Side-chain replacements in a nanobody designed against a GyrI-like protein

The target was a GyrI-like small molecule binding domain-containing protein from Chloroflexota.

Target sequence: MSQELPKEAMEVTYTTAEEMPQEIKNLIYEQWLPHALRGLLEGVRELPREYRDKVLKKMSRGCGVLGTPVVGVTPGMGLEAYKLHACDLQPPLGPRDIEQFGDVIQVDYHHPLDKDGKPVCHCPFVILGLIEPFPELCQCAANLGAEYIEVATGKPCHKVEVMASPHTTGDPYIRYLVYLKPPVSSNTRDE

Starting nanobody (VHH), numbered sequentially along the chain: QVQLVESGGGSVQAGGSLRLSCAASGRTSSIRLMAWFRQAPGKERENVAVINRSGDRTYYAESVKGRFTISRDNAKNTVYLQMNSLKPEDTAVYYCAAFTVETRGNFIIGASDYWGQGTQVTVSS

In silico complex, binder last:
Amino acid sequence: MSQELPKEAMEVTYTTAEEMPQEIKNLIYEQWLPHALRGLLEGVRELPREYRDKVLKKMSRGCGVLGTPVVGVTPGMGLEAYKLHACDLQPPLGPRDIEQFGDVIQVDYHHPLDKDGKPVCHCPFVILGLIEPFPELCQCAANLGAEYIEVATGKPCHKVEVMASPHTTGDPYIRYLVYLKPPVSSNTRDE
Amino acid sequence: QVQLVESGGGSVQAGGSLRLSCAASGRTSSIRLMAWFRQAPGKERENVAVINRSGDRTYYAESVKGRFTISRDNAKNTVYLQMNSLKPEDTAVYYCAAFTVETRGNFIIGASDYWGQGTQVTVSS
Repeated sequence: MSQELPKEAMEVTYTTAEEMPQEIKNLIYEQWLPHALRGLLEGVRELPREYRDKVLKKMSRGCGVLGTPVVGVTPGMGLEAYKLHACDLQPPLGPRDIEQFGDVIQVDYHHPLDKDGKPVCHCPFVILGLIEPFPELCQCAANLGAEYIEVATGKPCHKVEVMASPHTTGDPYIRYLVYLKPPVSSNTRDE
Repeated sequence: QVQLVESGGGSVQAGGSLRLSCAASGRTSSIRLMAWFRQAPGKERENVAVINRSGDRTYYAESVKGRFTISRDNAKNTVYLQMNSLKPEDTAVYYCAAFTVETRGNFIIGASDYWGQGTQVTVSS
């Protein structure tokens, strides 16, 4: 069965989304964008790690536009108020256990569980069936979690490092470290 | 939507005690956390203590642990900060804050913060 496009799509130049017929918007959002986005996300998986990390960091910034109000973090809230808020987050969000050790903040994000007690990846791209879960999505989630800490504290996070995840270590949570200052290395400067 | 009024500030000698109060009014059902912050001249504002809605979870800054106690009276929508063994370093303007969420079902769809005007605490040596 061939899909028919409305004649308006075939004959009219659209300068704004408001000028676009709703049927065309539906086709774009329901079919074209998911397929294009799947191809893009598959391409991100194939990048060398350096470039993949850069793309995932920019993706997390975009996700943070909606994510920060939805997780309930406000600017200037402070780390400790955010910790008490985050440890009780309910489905569809998961709670976060946050502990600071000097200039390093450890976060355990506890995935929501399915009816069989298994952790569920709630990345919208996975839920929508655009991609299968893969280990680098945990880095994306950690980058977003670090953005919540930046909002709460007003201080930039220097580095975010995933230490455990369902996909790498088999744990039912993502554990990541947020570095508030550059990690010290005796050999980093020579390179 | 939420108004906060602090009281109980003042001057005391080192080793003394004060009790701050913060009365909340307006849409108090949206308050998820209440907190005390303080700001000394020339310093950044810092979190002193936090208490959740039920009062069963609290946080204290390391510099005040064992000396300060946060509590709440939900019937009066009021939060207290009992400050004991006061030191000159505790001198600051103390602010009450309320952190609210807006929900739709179980989803948080927004968050806001509200602040009092502050009350001065001065601890002389």

All structures and effects reported here were predicted by modelling and remain unverified by experiment.

The first candidate, with F99P in CDR3, was predicted to bind the target far less strongly than the starting design. Binder F99 had rested against target M77 and A81, whereas the proline variant could not be placed reliably. Proline probably lost that hydrophobic contact and may also have distorted the backbone.

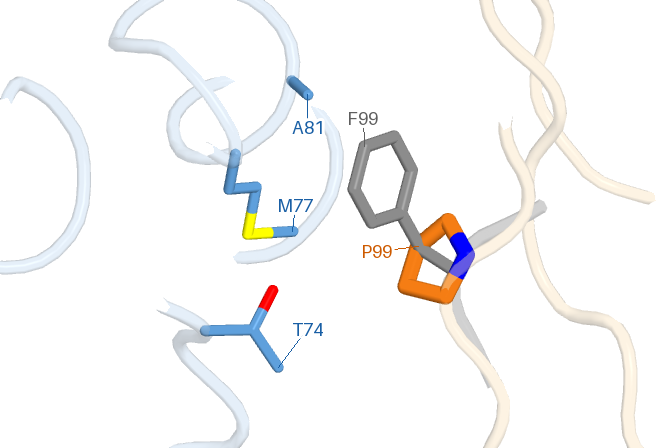
F99P is overlaid on the earlier pose near target T74, M77 and A81, with the old side chain gray, the new one orange and target residues blue. Here and below, any dashes link polar atoms that lie close in one sampled model; the text goes by what most predictions agree on, which may be fewer bonds.

When S54K was made in CDR2, predicted recognition of the target continued essentially unaltered. Neither serine nor lysine made a lasting contact, so the added charge apparently had no partner. The starting design was retained.

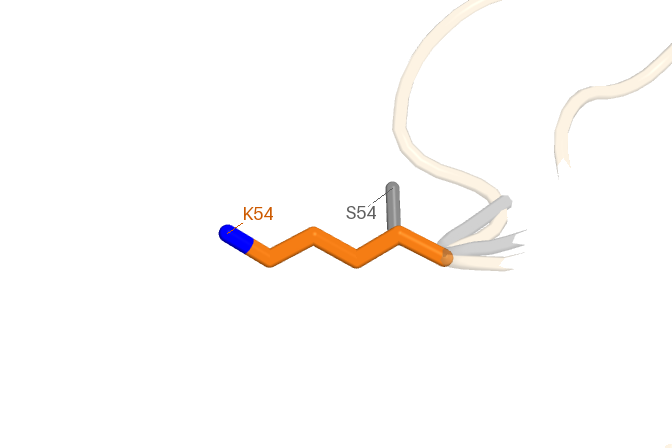
S54K is shown with no target residue close enough to be drawn.

Computed affinity after D113L in CDR3 stood about level with that of the starting design. The aspartate had grazed target T74 and P75; leucine lay against target G76, and binder R57 gained contact with target L84. These contacts brought no evident net benefit, and the replacement was not kept.

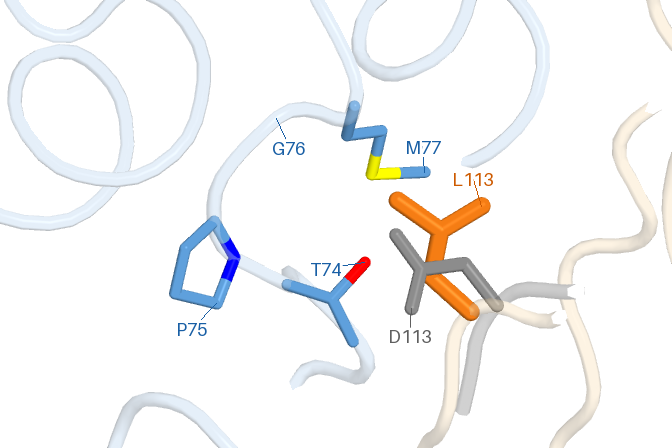
D113L is shown beside target T74, P75, G76 and M77.

As a result of L33I, T58I and F107Y together, predicted affinity was gained. In CDR1, L33 had contacted target A81, while I33 also reached L84 and H85, suggesting a better fit to that helix. Binder position 58 still only brushed target L84, and Y107 kept the aromatic contact with target P92. Binder R57 gained contact with target L84, although binder R32 lost a hydrogen bond to target H85. No single replacement could be credited, and all three were carried forward as the best design so far.

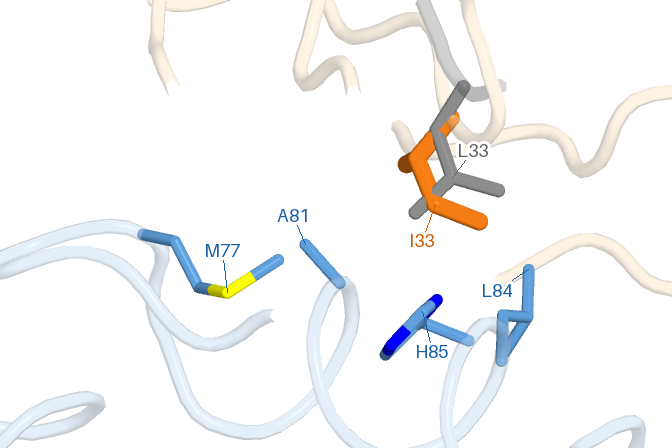
L33I is shown beside target M77, A81, L84 and H85.

When the binder underwent N52Y in CDR2, its complex was predicted to form far less readily. The asparagine had only skimmed target L84, and the tyrosine variant had no dependable binding geometry. There was probably too little room for a ring beside the helix, and N52 stayed.

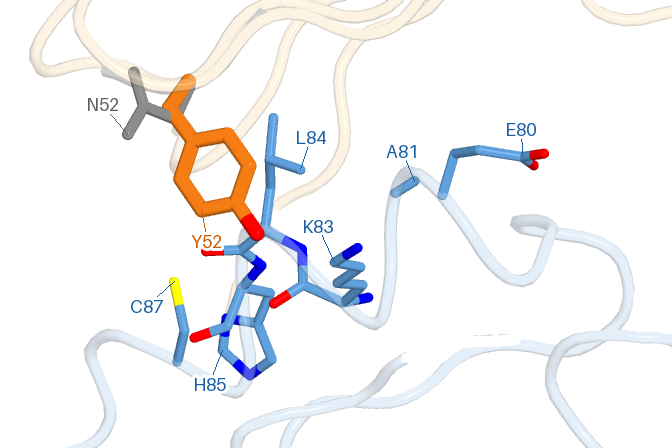
N52Y is overlaid on the earlier pose near target E80, A81, K83, L84, H85 and C87.

The combination of I58P, Y59R and F99A was expected to lower affinity sharply. Binder I58 had lightly touched target L84, Y59 had leaned on target E80, and F99 had covered target M77 and A81; afterwards the model could not settle on a complex. Removing the F99 ring was a plausible cause, but proline might also have disturbed the CDR2 strand, and the effects could not be separated. None was kept.

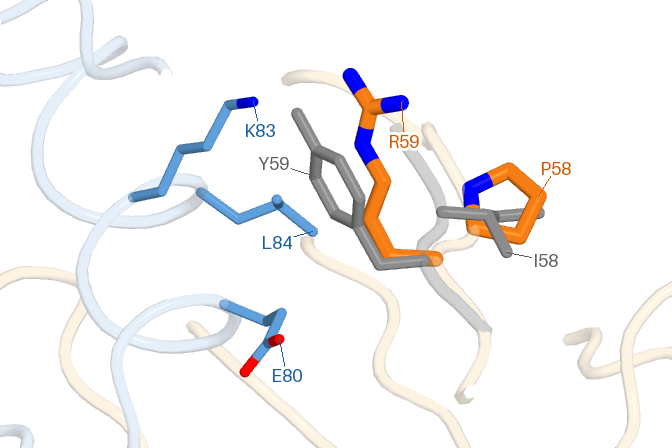
Y59R and I58P are overlaid on the earlier pose near target E80, K83 and L84.

With N52W, the binder was predicted to bind far less strongly than the best design so far. The slight contact of N52 with target L84 again gave way to an uncertain placement. Tyrosine and tryptophan together suggested that a lightly engaged position could still be too confined for bulk.

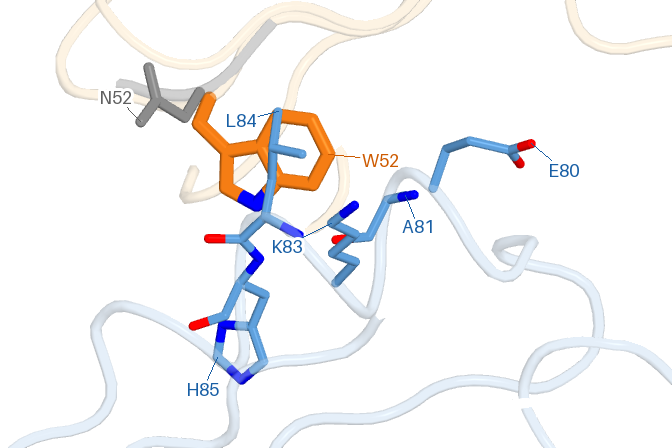
N52W is overlaid on the earlier pose near target E80, A81, K83, L84 and H85.

Once A111W was made in CDR3, modelled recognition deteriorated severely. The alanine had sat against target G72, and the tryptophan variant could not be positioned with confidence. Because glycine has no side chain, a methyl group can approach its backbone closely, and the large indole probably prevented that approach. Alanine was retained.

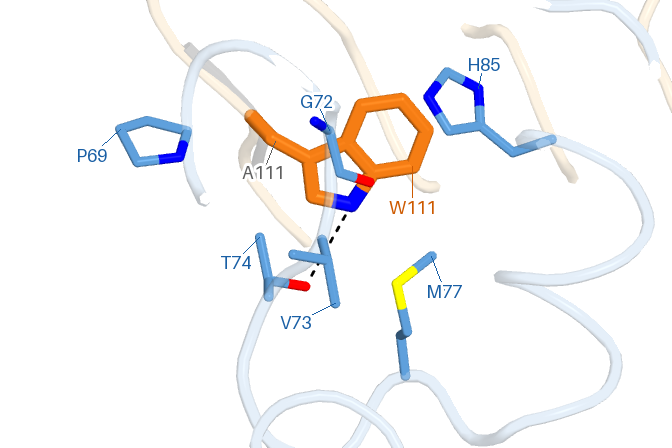
A111W is shown near target P69, G72, V73, T74, M77 and H85.

Predicted affinity after F99I stood far below that of the best design so far. No trustworthy arrangement replaced the contacts of F99 with target M77 and A81. As isoleucine is also hydrophobic, this site appeared to need the reach or flat shape of phenylalanine, consistent with the proline and alanine candidates.

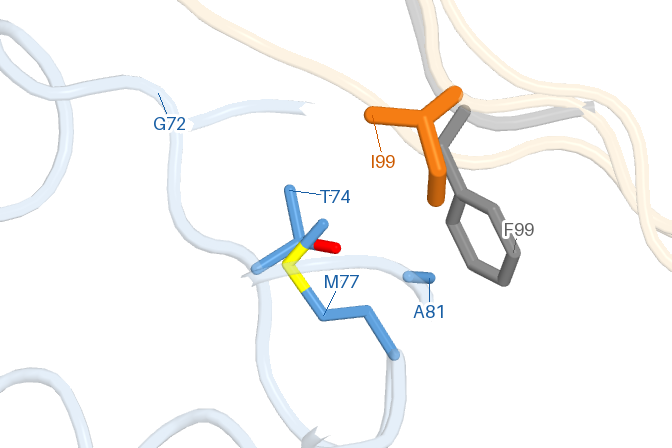
F99I is shown near target G72, T74, M77 and A81.

As a result of S112N in CDR3, computed affinity rose. Asparagine, like serine, made only marginal contact with target T74, but the neighbouring binder D113 now settled against that threonine. The benefit may therefore have come indirectly, through a small adjustment of the loop. This candidate became the best design so far.

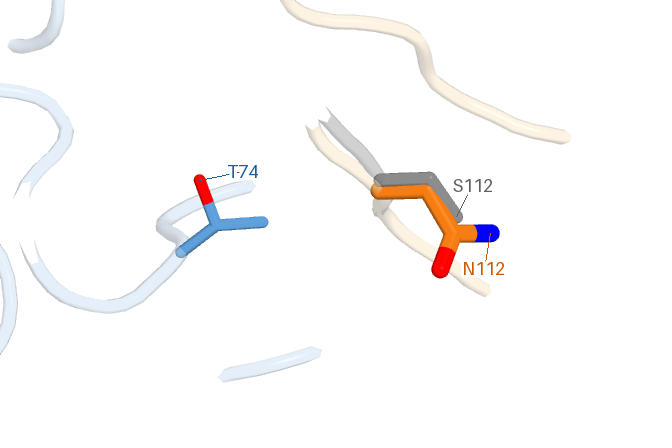
S112N is shown beside target T74.

When the binder underwent Y107K in CDR3, the complex was predicted to form much less readily. The tyrosine had lain against target P92, whereas lysine found no stable partner, and binder D113 lost its contact with target T74. Aromatic faces pair well with proline rings, a role that a flexible, charged chain presumably could not fill. Y107 stayed.

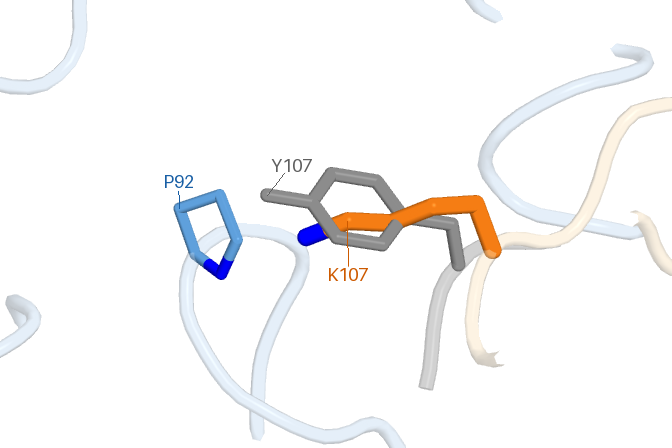
Y107K is shown beside target P92.

Together, I33H, Y59M and Y107I were expected to lower affinity greatly. The original binder residues had engaged target A81, L84 and H85 (I33), E80 (Y59) and P92 (Y107), and the variant yielded no reliable complex. It put a polar ring into a largely nonpolar contact and removed two aromatic side chains, any of which might have been responsible. All three were discarded.

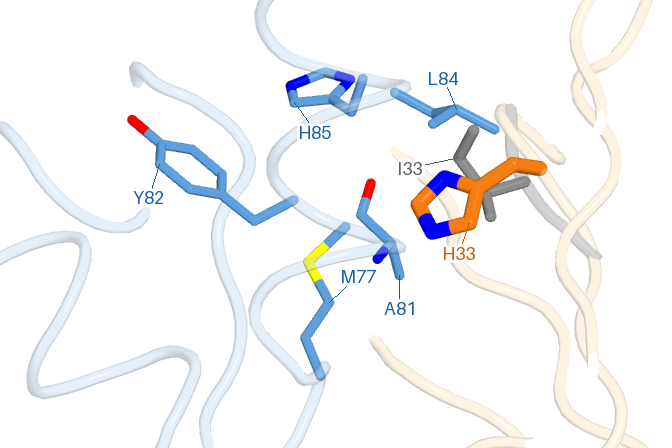
I33H is overlaid on the earlier pose near target M77, A81, Y82, L84 and H85.

With I108V in CDR3, the binder was predicted to bind much less strongly. Both isoleucine and valine contacted target V70, so the contacts did not explain the size of the loss. The shorter side chain may have left a hydrophobic space underfilled, and isoleucine was retained.

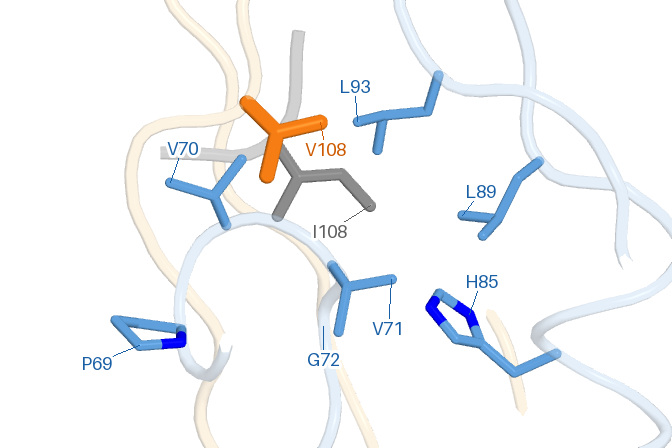
I108V is shown near target P69, V70, V71, G72, H85, L89 and L93.

When R32E, I58T and N106D were made together, predicted recognition deteriorated. Binder R32 had rested on target H85, which glutamate only grazed. Binder position 58 remained in faint contact with target L84, and D106 brushed target P91 and P92 where N106 had brushed P91. Negative charge near target D88 may have been unfavourable, but no replacement was isolated, and none was kept.

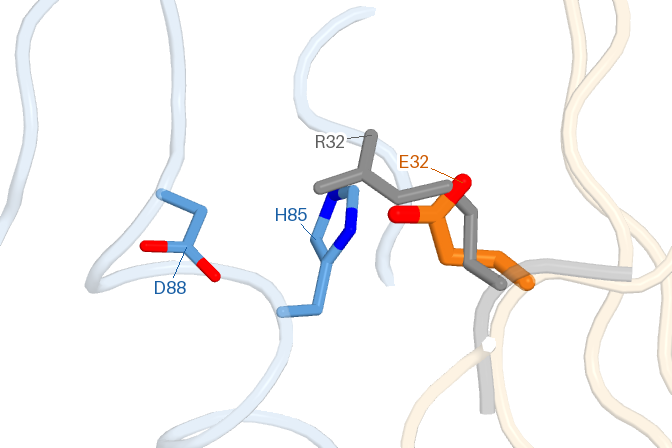
R32E is shown beside target H85 and D88.

Modelled affinity after D113G stood above that of the best design so far. The aspartate had pressed against target T74, while glycine scarcely met it, so added contact was not the explanation. Leucine had also removed the charge, without benefit in the starting design, which suggested that small size or backbone freedom helped here. D113G was carried forward.

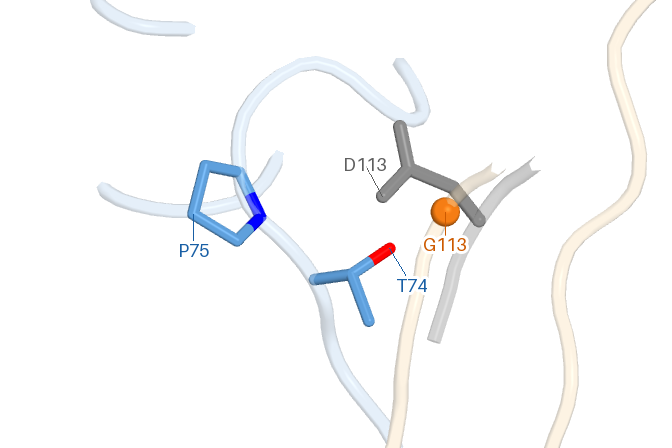
D113G is shown beside target T74 and P75.

As a result of R57H in CDR2, predicted affinity fell. The arginine had contacted target L84, C87 and D88 and formed a salt bridge with D88; histidine, shorter and mostly uncharged, retained only L84 and C87. Binder R32 gained a salt bridge to target D88, along with packing and a backbone hydrogen bond at target H85, but apparently did not compensate. R57 was retained.

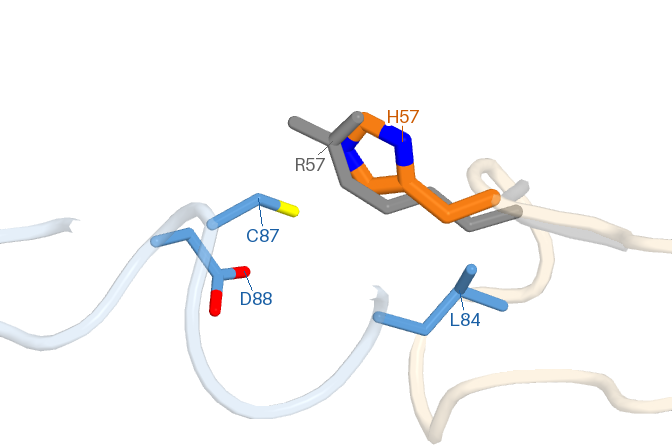
R57H is shown beside target L84, C87 and D88.

The best design overall carried L33I, T58I, F107Y, S112N and D113G. Its predicted binding was far better than that of the starting design, with moderate confidence in the modelled interface.

Final sequence: QVQLVESGGGSVQAGGSLRLSCAASGRTSSIRIMAWFRQAPGKERENVAVINRSGDRIYYAESVKGRFTISRDNAKNTVYLQMNSLKPEDTAVYYCAAFTVETRGNYIIGANGYWGQGTQVTVSS

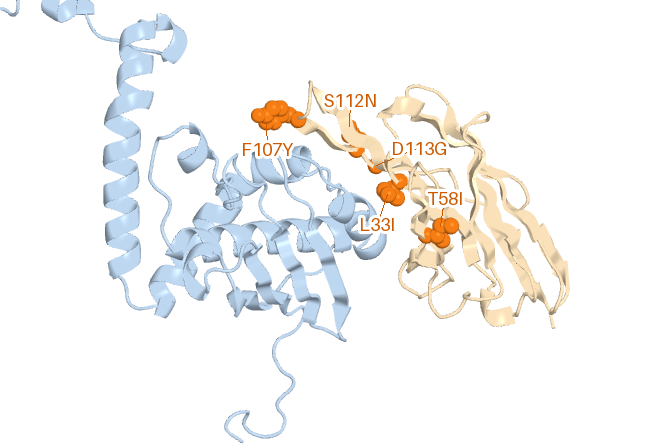
The final complex is shown with the target pale blue, the binder pale orange and side chains differing from the start as orange spheres.

Overall, the predictions favored a closely fitted, mostly hydrophobic interface. Against the target helix spanning E80 to D88, binder I33 and V50 supplied aliphatic contacts with A81 and L84, binder Y59 lay on E80, and the long, positive binder R57 paired with D88. In CDR3, the predictions favored phenylalanine at 99 against target M77 and A81, an aromatic ring at 107 against target P92, isoleucine at 108 against target V70 and G72, and a small alanine at 111 against target G72. Near target T74, they preferred binder N112 and G113. They disfavored bulky rings at binder positions 52 and 111, smaller side chains at 99 and 108, lysine at 107, and loss of the arginine at 57.